# A nanobody interface on a bacterial response regulator domain

## The starting design and its site

The starting design is a nanobody that sits against helices and adjoining loops of a bacterial response regulatory domain-containing protein. All structures and binding effects described here are calculated, and none is measured.

Target sequence: MSDNLQVLLLDDEPIVGRRLKPALAKIGCEVEVFEDPEAALARMAQKEFDVVVTDIRMDQIDGMQVLEFVRDRWPRSKVIMITGYAMMSLAREAMEKGAFDFIAKPFKPDDLRRVIAKAAKALGSSLDFEAVEMEKANG

Starting nanobody: EVQLVESGGGLVQPGGSLRLSCAASGGSFDSNIFGWFRQAPGKEREFVAAIWVKYQLGAYADSVKGRFTISADNSKNTAYLQMNSLKPEDTAVYYCAKLKRGGNDDWGQGTLVTVSS

Co-folded model of the target and the binder:
């Protein structure tokens, strides 16, 4: 019975999650924060999130693997890539592989909220399908 | 359709070890992710471990980390769960799953693990 947008936030820097989680809660996001990609994948094996925000910069190809996992397991989920420094070429590759959008570091919390709002609107376009389902289910 | 058969369950004393196997057969390659879940009497089914076979990337629930090890043998289409340092709270029916697109997962029938003196 949650009206909250379910968001997974994966970034290996703890300060990022601590700052962004409350900022996203202000616009109705229920955020689960992960610093370890393995733990994030374990969680997503069990639960479909509406939006997955992941840093692409990890030394391994973890952000790209996260994208691949989500696209394969939960195709409805909108994946937003956070890219820093000289990783913008990987942002283009991620978009070609089905990422919903990307955000270049440095960014302000409002920048992330704007992209998440765009993702939520896109899920509302998917919710036209849910609106049909709600009309049928009277829910 | 993928069929999953778990084996290796049984009765074991606290501190003991068991190795569960999950053999998959039939069906298409919808997913390359095996999962282990467990359900104790009167409780909801809970996640234990998963392996993304393509990358041999395993992930664990906090309650089993360091004690359980998931692995997979691609040539046998089989996943394994090595359970060490077993505790009474590990007592449950253990289920293997193929975790597939959109949550259309395939599930095994379960194998009982009892950890008791």
């Amino acid at each position: 019975m949650s009206d909250n947008l379910q968001v997974l936030l994966l970034d290996d820097e703890p300060i990022v999650g601590r700052r962004l989680k409350p900022a996203l809660a202000k616009i109705g996001c229920e955020v689960e924060v992960f610093e370890d990609p393995e733990a994030a994948l374990a969680r997503m094996a069990q639960k479909e999130f509406d939006v997955v925000v992941t840093d692409i910069r990890m030394d391994q190809i973890d952000g790209m693997q996260v994208l691949e996992f989500v696209r394969d397991r939960w195709p409805r989920s909108k994946v937003i890539m956070i890219t820093g420094y000289a990783m913008m070429s990987l942002a283009r590759e991620a978009m070609e592989k089905g990422a919903f959008d990307f955000i270049a570091k440095p960014f302000k919390p409002d920048d992330l909220r704007r992209v998440i709002a765009k993702a939520a609107k896109a899920l509302g376009s998917s919710l036209d399908f849910e609106a049909v389902e709600m009309e049928k289910a009277n829910g | 359709e993928v069929q999953l058969v778990e084996s290796g369950g049984g009765l074991v004393q606290p501190g003991g070890s068991l190795r569960l196997s999950c053999a998959a057969s039939g069906g298409s390659f919808d997913s390359n992710i095996f999962g282990w879940f467990r359900q104790a009497p009167g409780k909801e089914r809970e996640f234990v471990a998963a392996i993304w076979v393509k990358y041999q990337l395993g992930a664990y629930a906090d309650s089993v980390k360091g004690r359980f090890t998931i692995s997979a043998d691609n040539s046998k289409n089989t996943a394994y769960l090595q359970m060490n340092s077993l505790k009474p709270e590990d007592t449950a029916v253990y289920y293997c799953a193929k975790l597939k697109r959109g949550g259309n997962d395939d599930w095994g029938q379960g194998t009982l693990v009892t950890v008791s003196s």

Residues are numbered sequentially along each chain, without an antibody numbering scheme. Binder Ile33 and Trp52 lie against target Phe69, while binder Phe47, Leu57 and Ala59 cover target Leu41, Ala42 and Gln46. Binder Lys54 and Tyr55 make polar contacts with target Glu68. CDR3 surrounds target Arg73 with the Leu99 side chain, backbone hydrogen bonds from Lys100 and Gly102, and a salt bridge from Asp105. Alongside, binder Arg101 pairs with target Asp72.

## CDR3 and the target's Glu68 to Pro75 stretch

The first candidate carries p.Gly103Arg, and predicted binding is much weaker. Gly103 in CDR3 only grazes target Arg73 and Trp74, whereas arginine lies against Trp74 and forms a salt bridge with target Glu48. Although other contacts also appear, binder Arg101 loses its bonds to target Asp72 and the Arg71 backbone, suggesting that the added bulk displaces the loop. The starting sequence remains the working design.

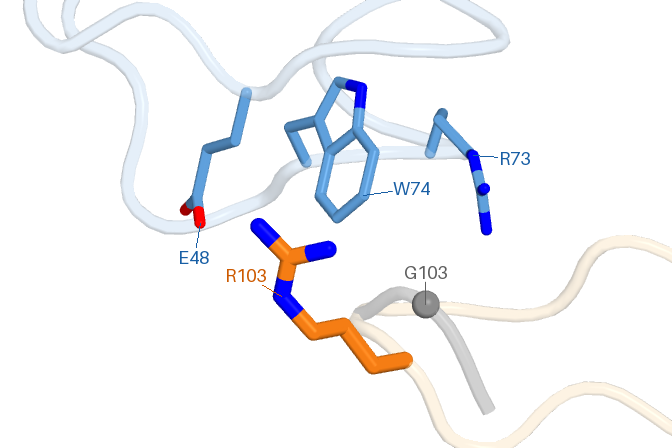
The p.Gly103Arg site, with the old side chain in gray, the new one in orange, and target Glu48, Arg73 and Trp74 in blue. Throughout, dashed lines are the polar contacts of just the one model drawn; the text goes by what most predictions agree on, which may be fewer bonds.

The pair p.Ala59Glu and p.Arg101Leu is strongly disfavored by the calculation. No reliable bound structure emerges, so any explanation rests on the old contacts. Glutamate may fit poorly where the small CDR2 alanine meets target Ala42, and leucine cannot reproduce the arginine's salt bridge with target Asp72. The two effects cannot be separated.

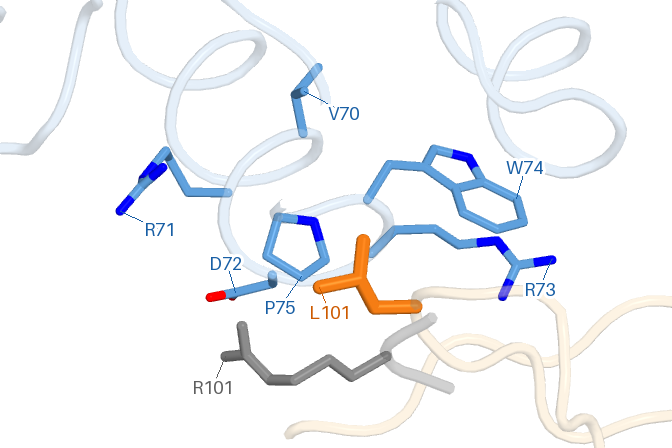
The p.Arg101Leu site, with the variant superimposed on the earlier pose beside target Val70 to Pro75.

With p.Phe34Trp and p.Tyr55Leu, predicted affinity rises. Position 34 in CDR1 makes no persistent target contact with either side chain. In CDR2, Leu55 still touches target Glu68 but lacks the tyrosine's hydrogen bond. Binder Lys54 also loses its salt bridge to Glu68, and binder Trp52 leaves target Gln65. In exchange, binder Phe37 and Leu57 reach target Gln46 and Gln65, respectively, and the binder Tyr60 backbone bonds to target Glu38. The nanobody may be settling differently, though neither mutation can be credited alone. Both enter the working design.

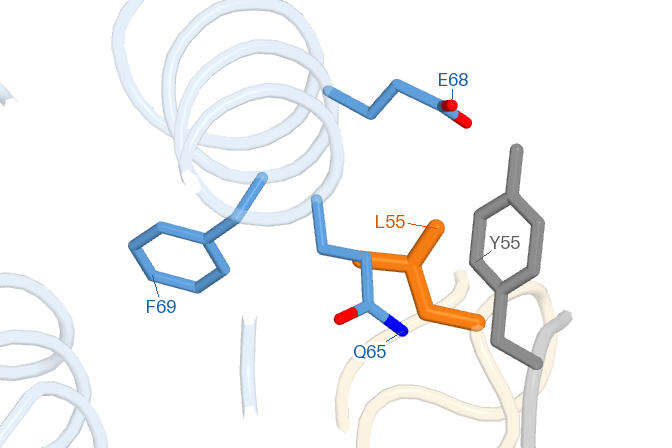
The p.Tyr55Leu site near target Gln65, Glu68 and Phe69, with the earlier binder superimposed on the candidate's pose.

Combining the reversion p.Leu55Tyr with p.Arg101Pro leaves predicted binding about the same. Binder Tyr55 and Lys54 recover their bonds to target Glu68, while proline keeps contact with target Pro75 but gives up the salt bridge to target Asp72. These changes may offset each other, or each may matter little. The working design retains Leu55 and Arg101.

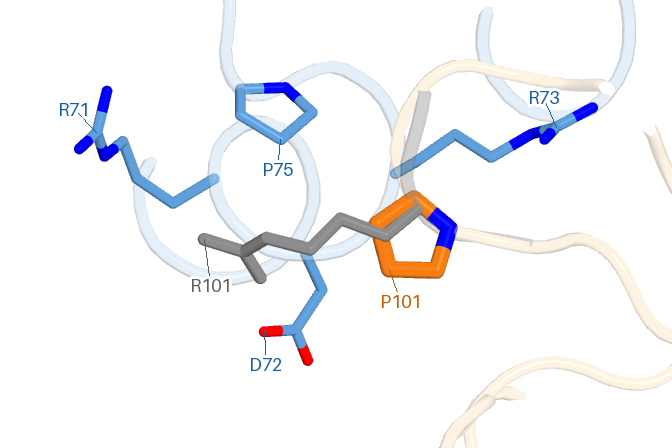
The p.Arg101Pro mutation beside target Arg71, Asp72, Arg73 and Pro75.

On its own, p.Gly103Trp is predicted to destabilize the complex greatly. The new ring rests against target Trp74, which glycine hardly reaches, and binder Gly102 gains a backbone hydrogen bond to target Arg73, while binder Phe37 loses target Gln46. Since both a charged and an aromatic replacement fare badly, the loop probably depends on glycine's small size or backbone freedom.

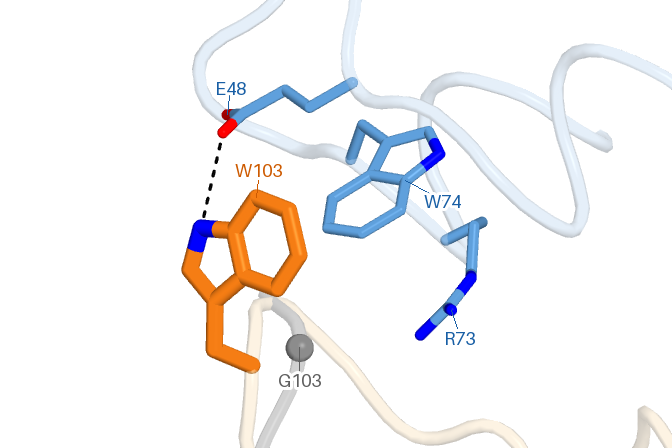
The p.Gly103Trp mutation with target Glu48, Arg73 and Trp74.

Predicted affinity falls sharply with p.Gly58Ser and p.Leu99Glu, and the candidate cannot be placed on the target with confidence. In the working design, Gly58 only brushes target Glu38, while Leu99 lies against target Ala45 and Arg73. Glutamate could in principle pair with that arginine, but it would put a charge where a nonpolar side chain fits. Serine may separately restrict the CDR2 backbone.

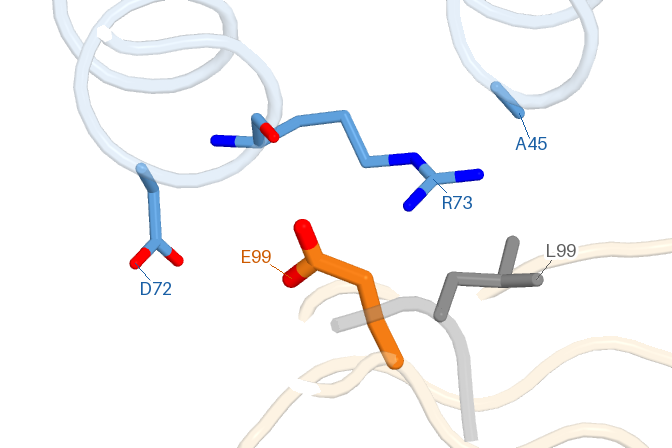
The p.Leu99Glu site, with the variant overlaid on the earlier pose near target Ala45, Asp72 and Arg73.

The mutation p.Lys100Gly makes essentially no difference to predicted affinity. This CDR3 position bonds to target Arg73 through its backbone, and glycine preserves the bond. The lysine side chain therefore appears dispensable, but its removal is not carried forward.

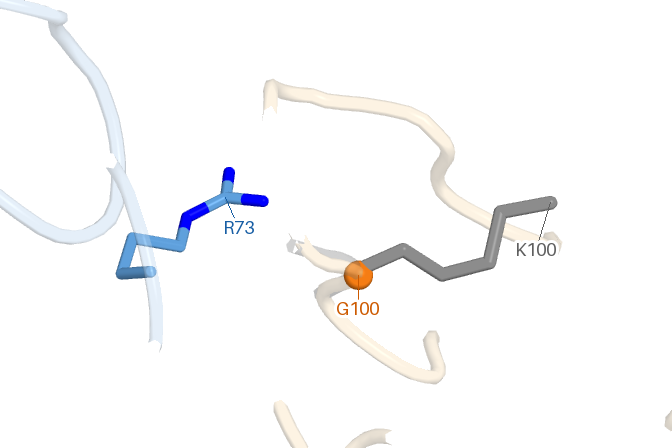
The p.Lys100Gly mutation next to target Arg73.

When p.Ala59Glu is paired with p.Arg101Phe, predicted binding is far weaker. No dependable pose is obtained. Phenylalanine cannot form the salt bridge with target Asp72, and binder Ala59 touches target Glu38 as well as Ala42, so glutamate there risks repulsion and crowding. Both candidates containing Glu59 fare poorly, which casts suspicion on it, but both also replace binder Arg101.

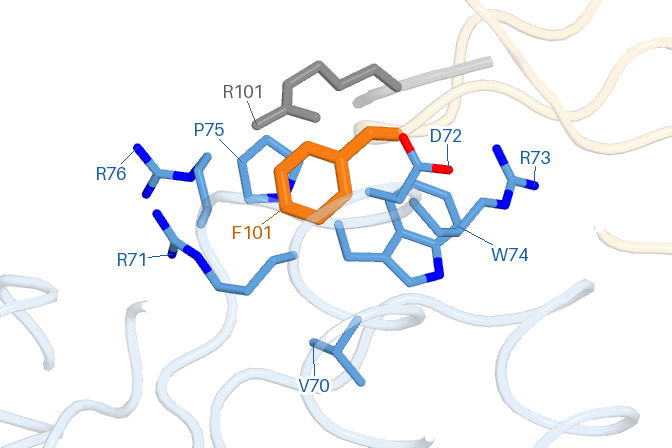
The p.Arg101Phe site, with the variant placed on the earlier pose alongside target Val70 to Arg76.

## The surface around target Leu41, Ala45 and Phe69

Predicted affinity holds roughly steady with p.Leu57Met. In the working design, this CDR2 leucine touches target Ile61 and Gln65, whereas methionine touches target Leu41, Gln65 and Phe69. One flexible nonpolar side chain seems to serve as well as the other on this largely hydrophobic patch, and Leu57 stays.

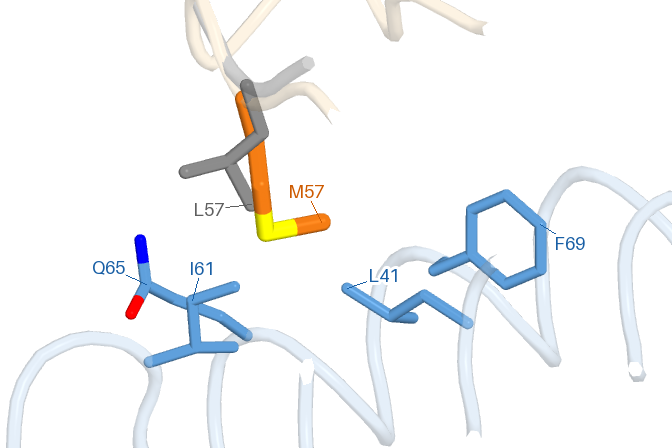
The p.Leu57Met mutation among target Leu41, Ile61, Gln65 and Phe69.

The calculation heavily disfavors p.Leu57Glu together with p.Arg101Phe. The bound arrangement is uncertain, leaving the new contacts unknown. A carboxylate near target Ile61 would plausibly be costly to remove from water, and phenylalanine again takes away the charge that pairs with target Asp72. Either or both could be responsible.

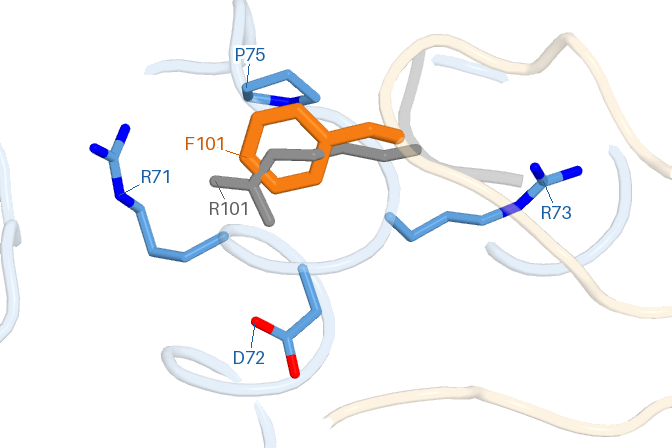
The p.Arg101Phe mutation with target Arg71, Asp72, Arg73 and Pro75.

A candidate bearing p.Ile33Phe and p.Gly103Leu shows a large fall in predicted affinity. In CDR1, Phe33 keeps the isoleucine's contacts with target Phe69 and Arg73 and adds Asp72. Binder Leu103 comes to rest on target Trp74, and binder Phe37 loses target Gln46, as happens with tryptophan at 103. That resemblance points toward the glycine replacement, leaving the effect of Phe33 unresolved.

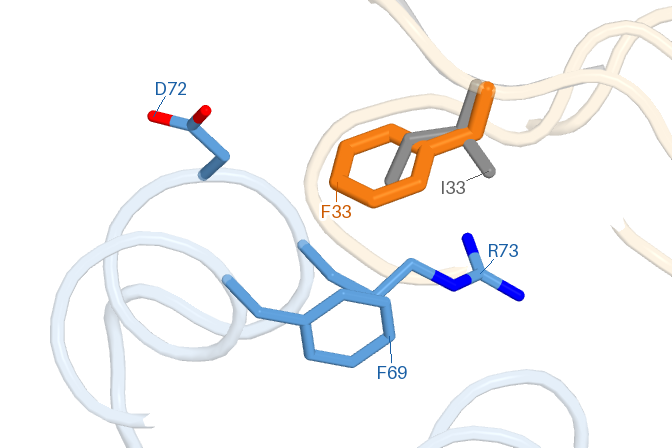
The p.Ile33Phe mutation beside target Phe69, Asp72 and Arg73.

Together, p.Ala59Gly and p.Asp105Ser are predicted to destabilize the complex substantially. Without its methyl group, binder position 59 scarcely reaches target Glu38 and Ala42, and serine in CDR3 forfeits the salt bridge to target Arg73. Framework residues Phe37 and Tyr60 also lose their target contacts, although binder Leu57 gains target Leu41. Both shortened side chains give up interactions, so both may contribute.

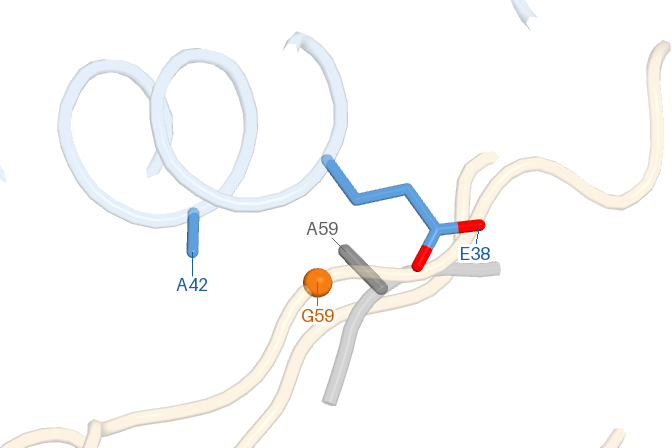
The p.Ala59Gly mutation opposite target Glu38 and Ala42.

With p.Leu57Phe and p.Leu99Val, predicted binding is much weaker. Binder Phe57 keeps target Ile61 and exchanges Gln65 for Glu38 and Leu41, while the shorter Val99 retains target Arg73 but misses Ala45. Binder Ile33 and Phe37 lose target Arg73 and Gln46, respectively, and binder Arg101 approaches the similarly charged target Arg71. Adding bulk at one site while removing it at another may shift how the nanobody sits.

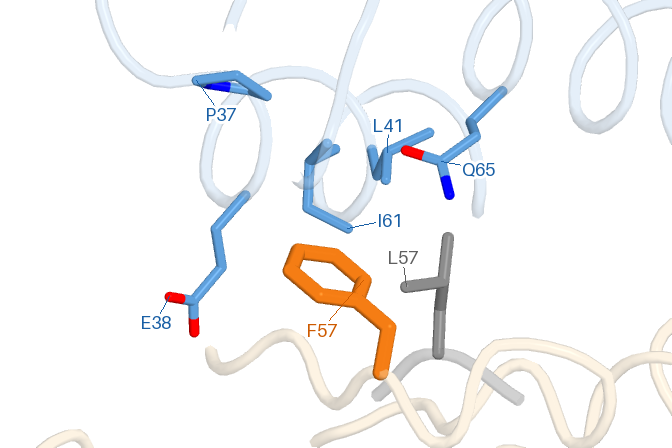
The p.Leu57Phe mutation among target Pro37, Glu38, Leu41, Ile61 and Gln65.

## Around target Asp72 and Arg73

The mutations p.Leu99Ile and p.Asp105Glu lower predicted affinity steeply, and the calculation yields no trustworthy pose. Both original CDR3 residues contact target Arg73, and both replacements preserve chemical class. Isoleucine, however, branches closer to the backbone, and glutamate carries its charge one carbon farther out. The result suggests that exact shape matters at one or both positions.

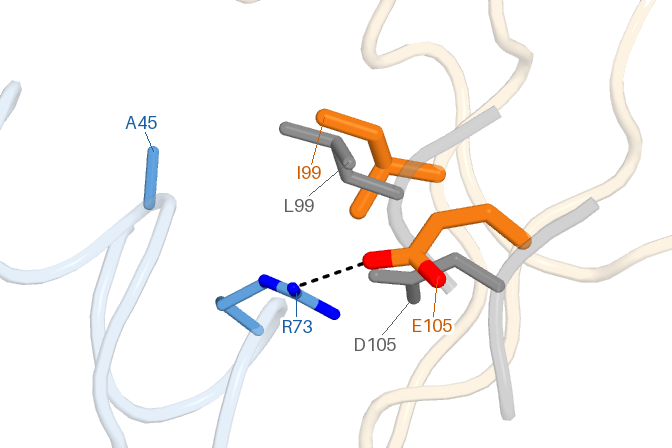
The p.Leu99Ile and p.Asp105Glu mutations with target Ala45 and Arg73.

The mutation p.Trp52Tyr makes predicted binding stronger. The CDR2 tryptophan contacts only target Phe69, whereas tyrosine keeps that contact, adds target Glu68 and Asp72, and hydrogen bonds to Asp72. Binder Asn32 also gains a hydrogen bond to Asp72, and binder Ala59 reaches target Leu41. A smaller ring with a hydroxyl appears well suited to a site where an aromatic residue adjoins acidic ones. Tyr52 joins the working design.

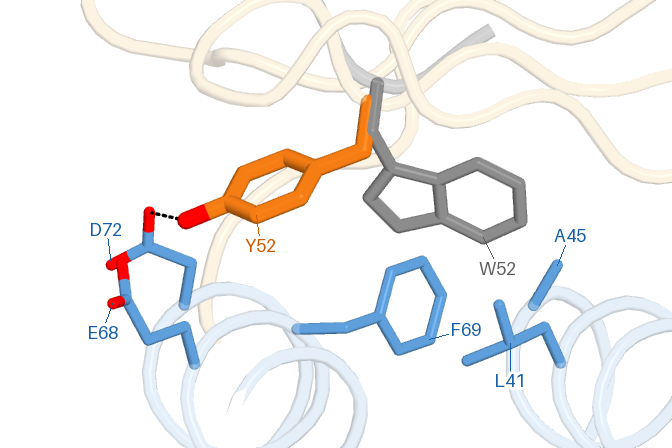
The p.Trp52Tyr mutation with target Leu41, Ala45, Glu68, Phe69 and Asp72.

Introducing p.Ile33Pro with p.Tyr52Arg is predicted to destabilize the complex severely. The candidate has no well-defined position on the target. Both replaced residues lie against target Phe69, and although arginine could complement target Glu68 or Asp72, it lacks the aromatic ring. Proline may also distort CDR1 and disturb its contact with target Arg73.

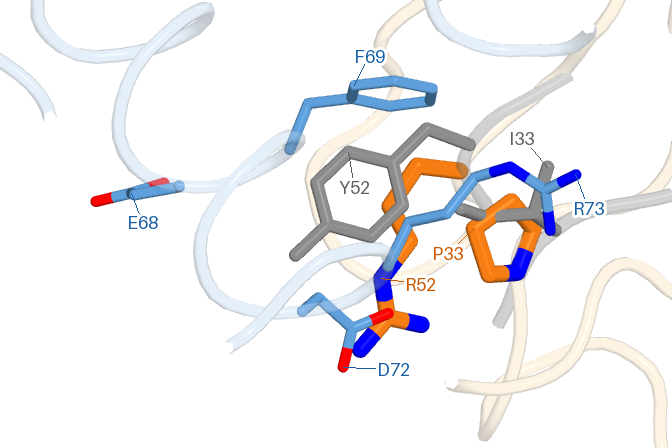
The p.Tyr52Arg and p.Ile33Pro mutations near target Glu68, Phe69, Asp72 and Arg73.

Predicted affinity falls with p.Gly102Asp and p.Gly103Ser. Binder Asp102 preserves the backbone hydrogen bond to target Arg73 and touches Pro75, but brings its negative charge close to target Glu48. Binder Ser103 makes fuller contact with target Trp74 than glycine does, and binder Arg101 loses its bond to the target Arg71 backbone. Repulsion and reduced loop flexibility are both plausible causes, and neither mutation is kept.

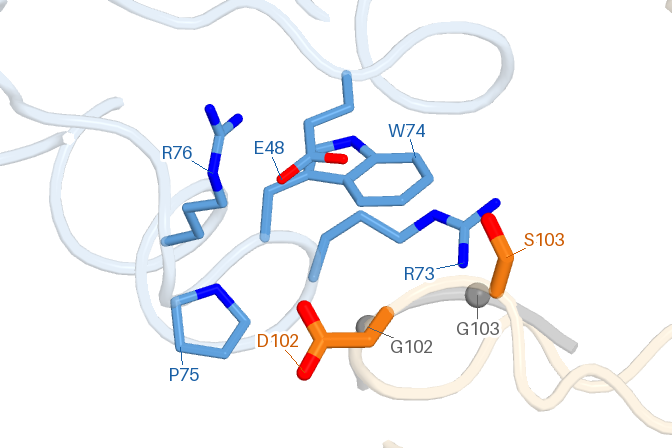
The p.Gly102Asp and p.Gly103Ser mutations beside target Glu48 and Arg73 to Arg76.

## The interface as a whole

The best design carries p.Phe34Trp, p.Trp52Tyr and p.Tyr55Leu. Its predicted binding is stronger than that of the starting nanobody, and its interface is modelled with confidence.

Final nanobody: EVQLVESGGGLVQPGGSLRLSCAASGGSFDSNIWGWFRQAPGKEREFVAAIYVKLQLGAYADSVKGRFTISADNSKNTAYLQMNSLKPEDTAVYYCAKLKRGGNDDWGQGTLVTVSS

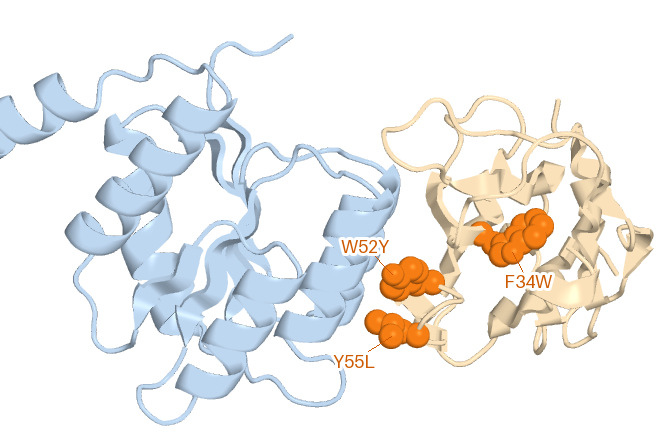
The whole final complex, with the target in pale blue, the binder in pale orange and side chains that differ from the start as orange spheres.

The predictions favor a binder that covers target Phe69 while satisfying the neighboring Asp72 and Arg73. Binder Ile33 and Tyr52 supply the cover, and tyrosine at 52 is the only improvement traced to a single mutation. Target Asp72 receives hydrogen bonds from binder Tyr52 and Asn32 and a salt bridge from Arg101. Target Arg73 is held by the CDR3 backbone, with leucine at 99 and aspartate at 105 as the preferred side chains, although alternatives at these two positions are tested only in double mutants.

Toward target Leu41 and Ala42, the favored pattern is leucine or methionine at binder position 57 and alanine at 59, with framework Phe37 and Phe47 against target Gln46. In the final model, binder Lys54 pairs with target Glu68, and binder Lys65 with target Asp36 and Glu38. Binder Trp34 and Leu55 are supported as a pair, while the side chain at 100 seems to matter little.

The predictions argue most directly against bulky replacements for binder Gly103, even when they add contacts. Paired mutations also caution against acidic residues at binder positions 57, 59, 99 and 102, and against reshaping the side chains around target Arg73. On this surface, the calculation favors added contacts that leave the fit of CDR3 intact.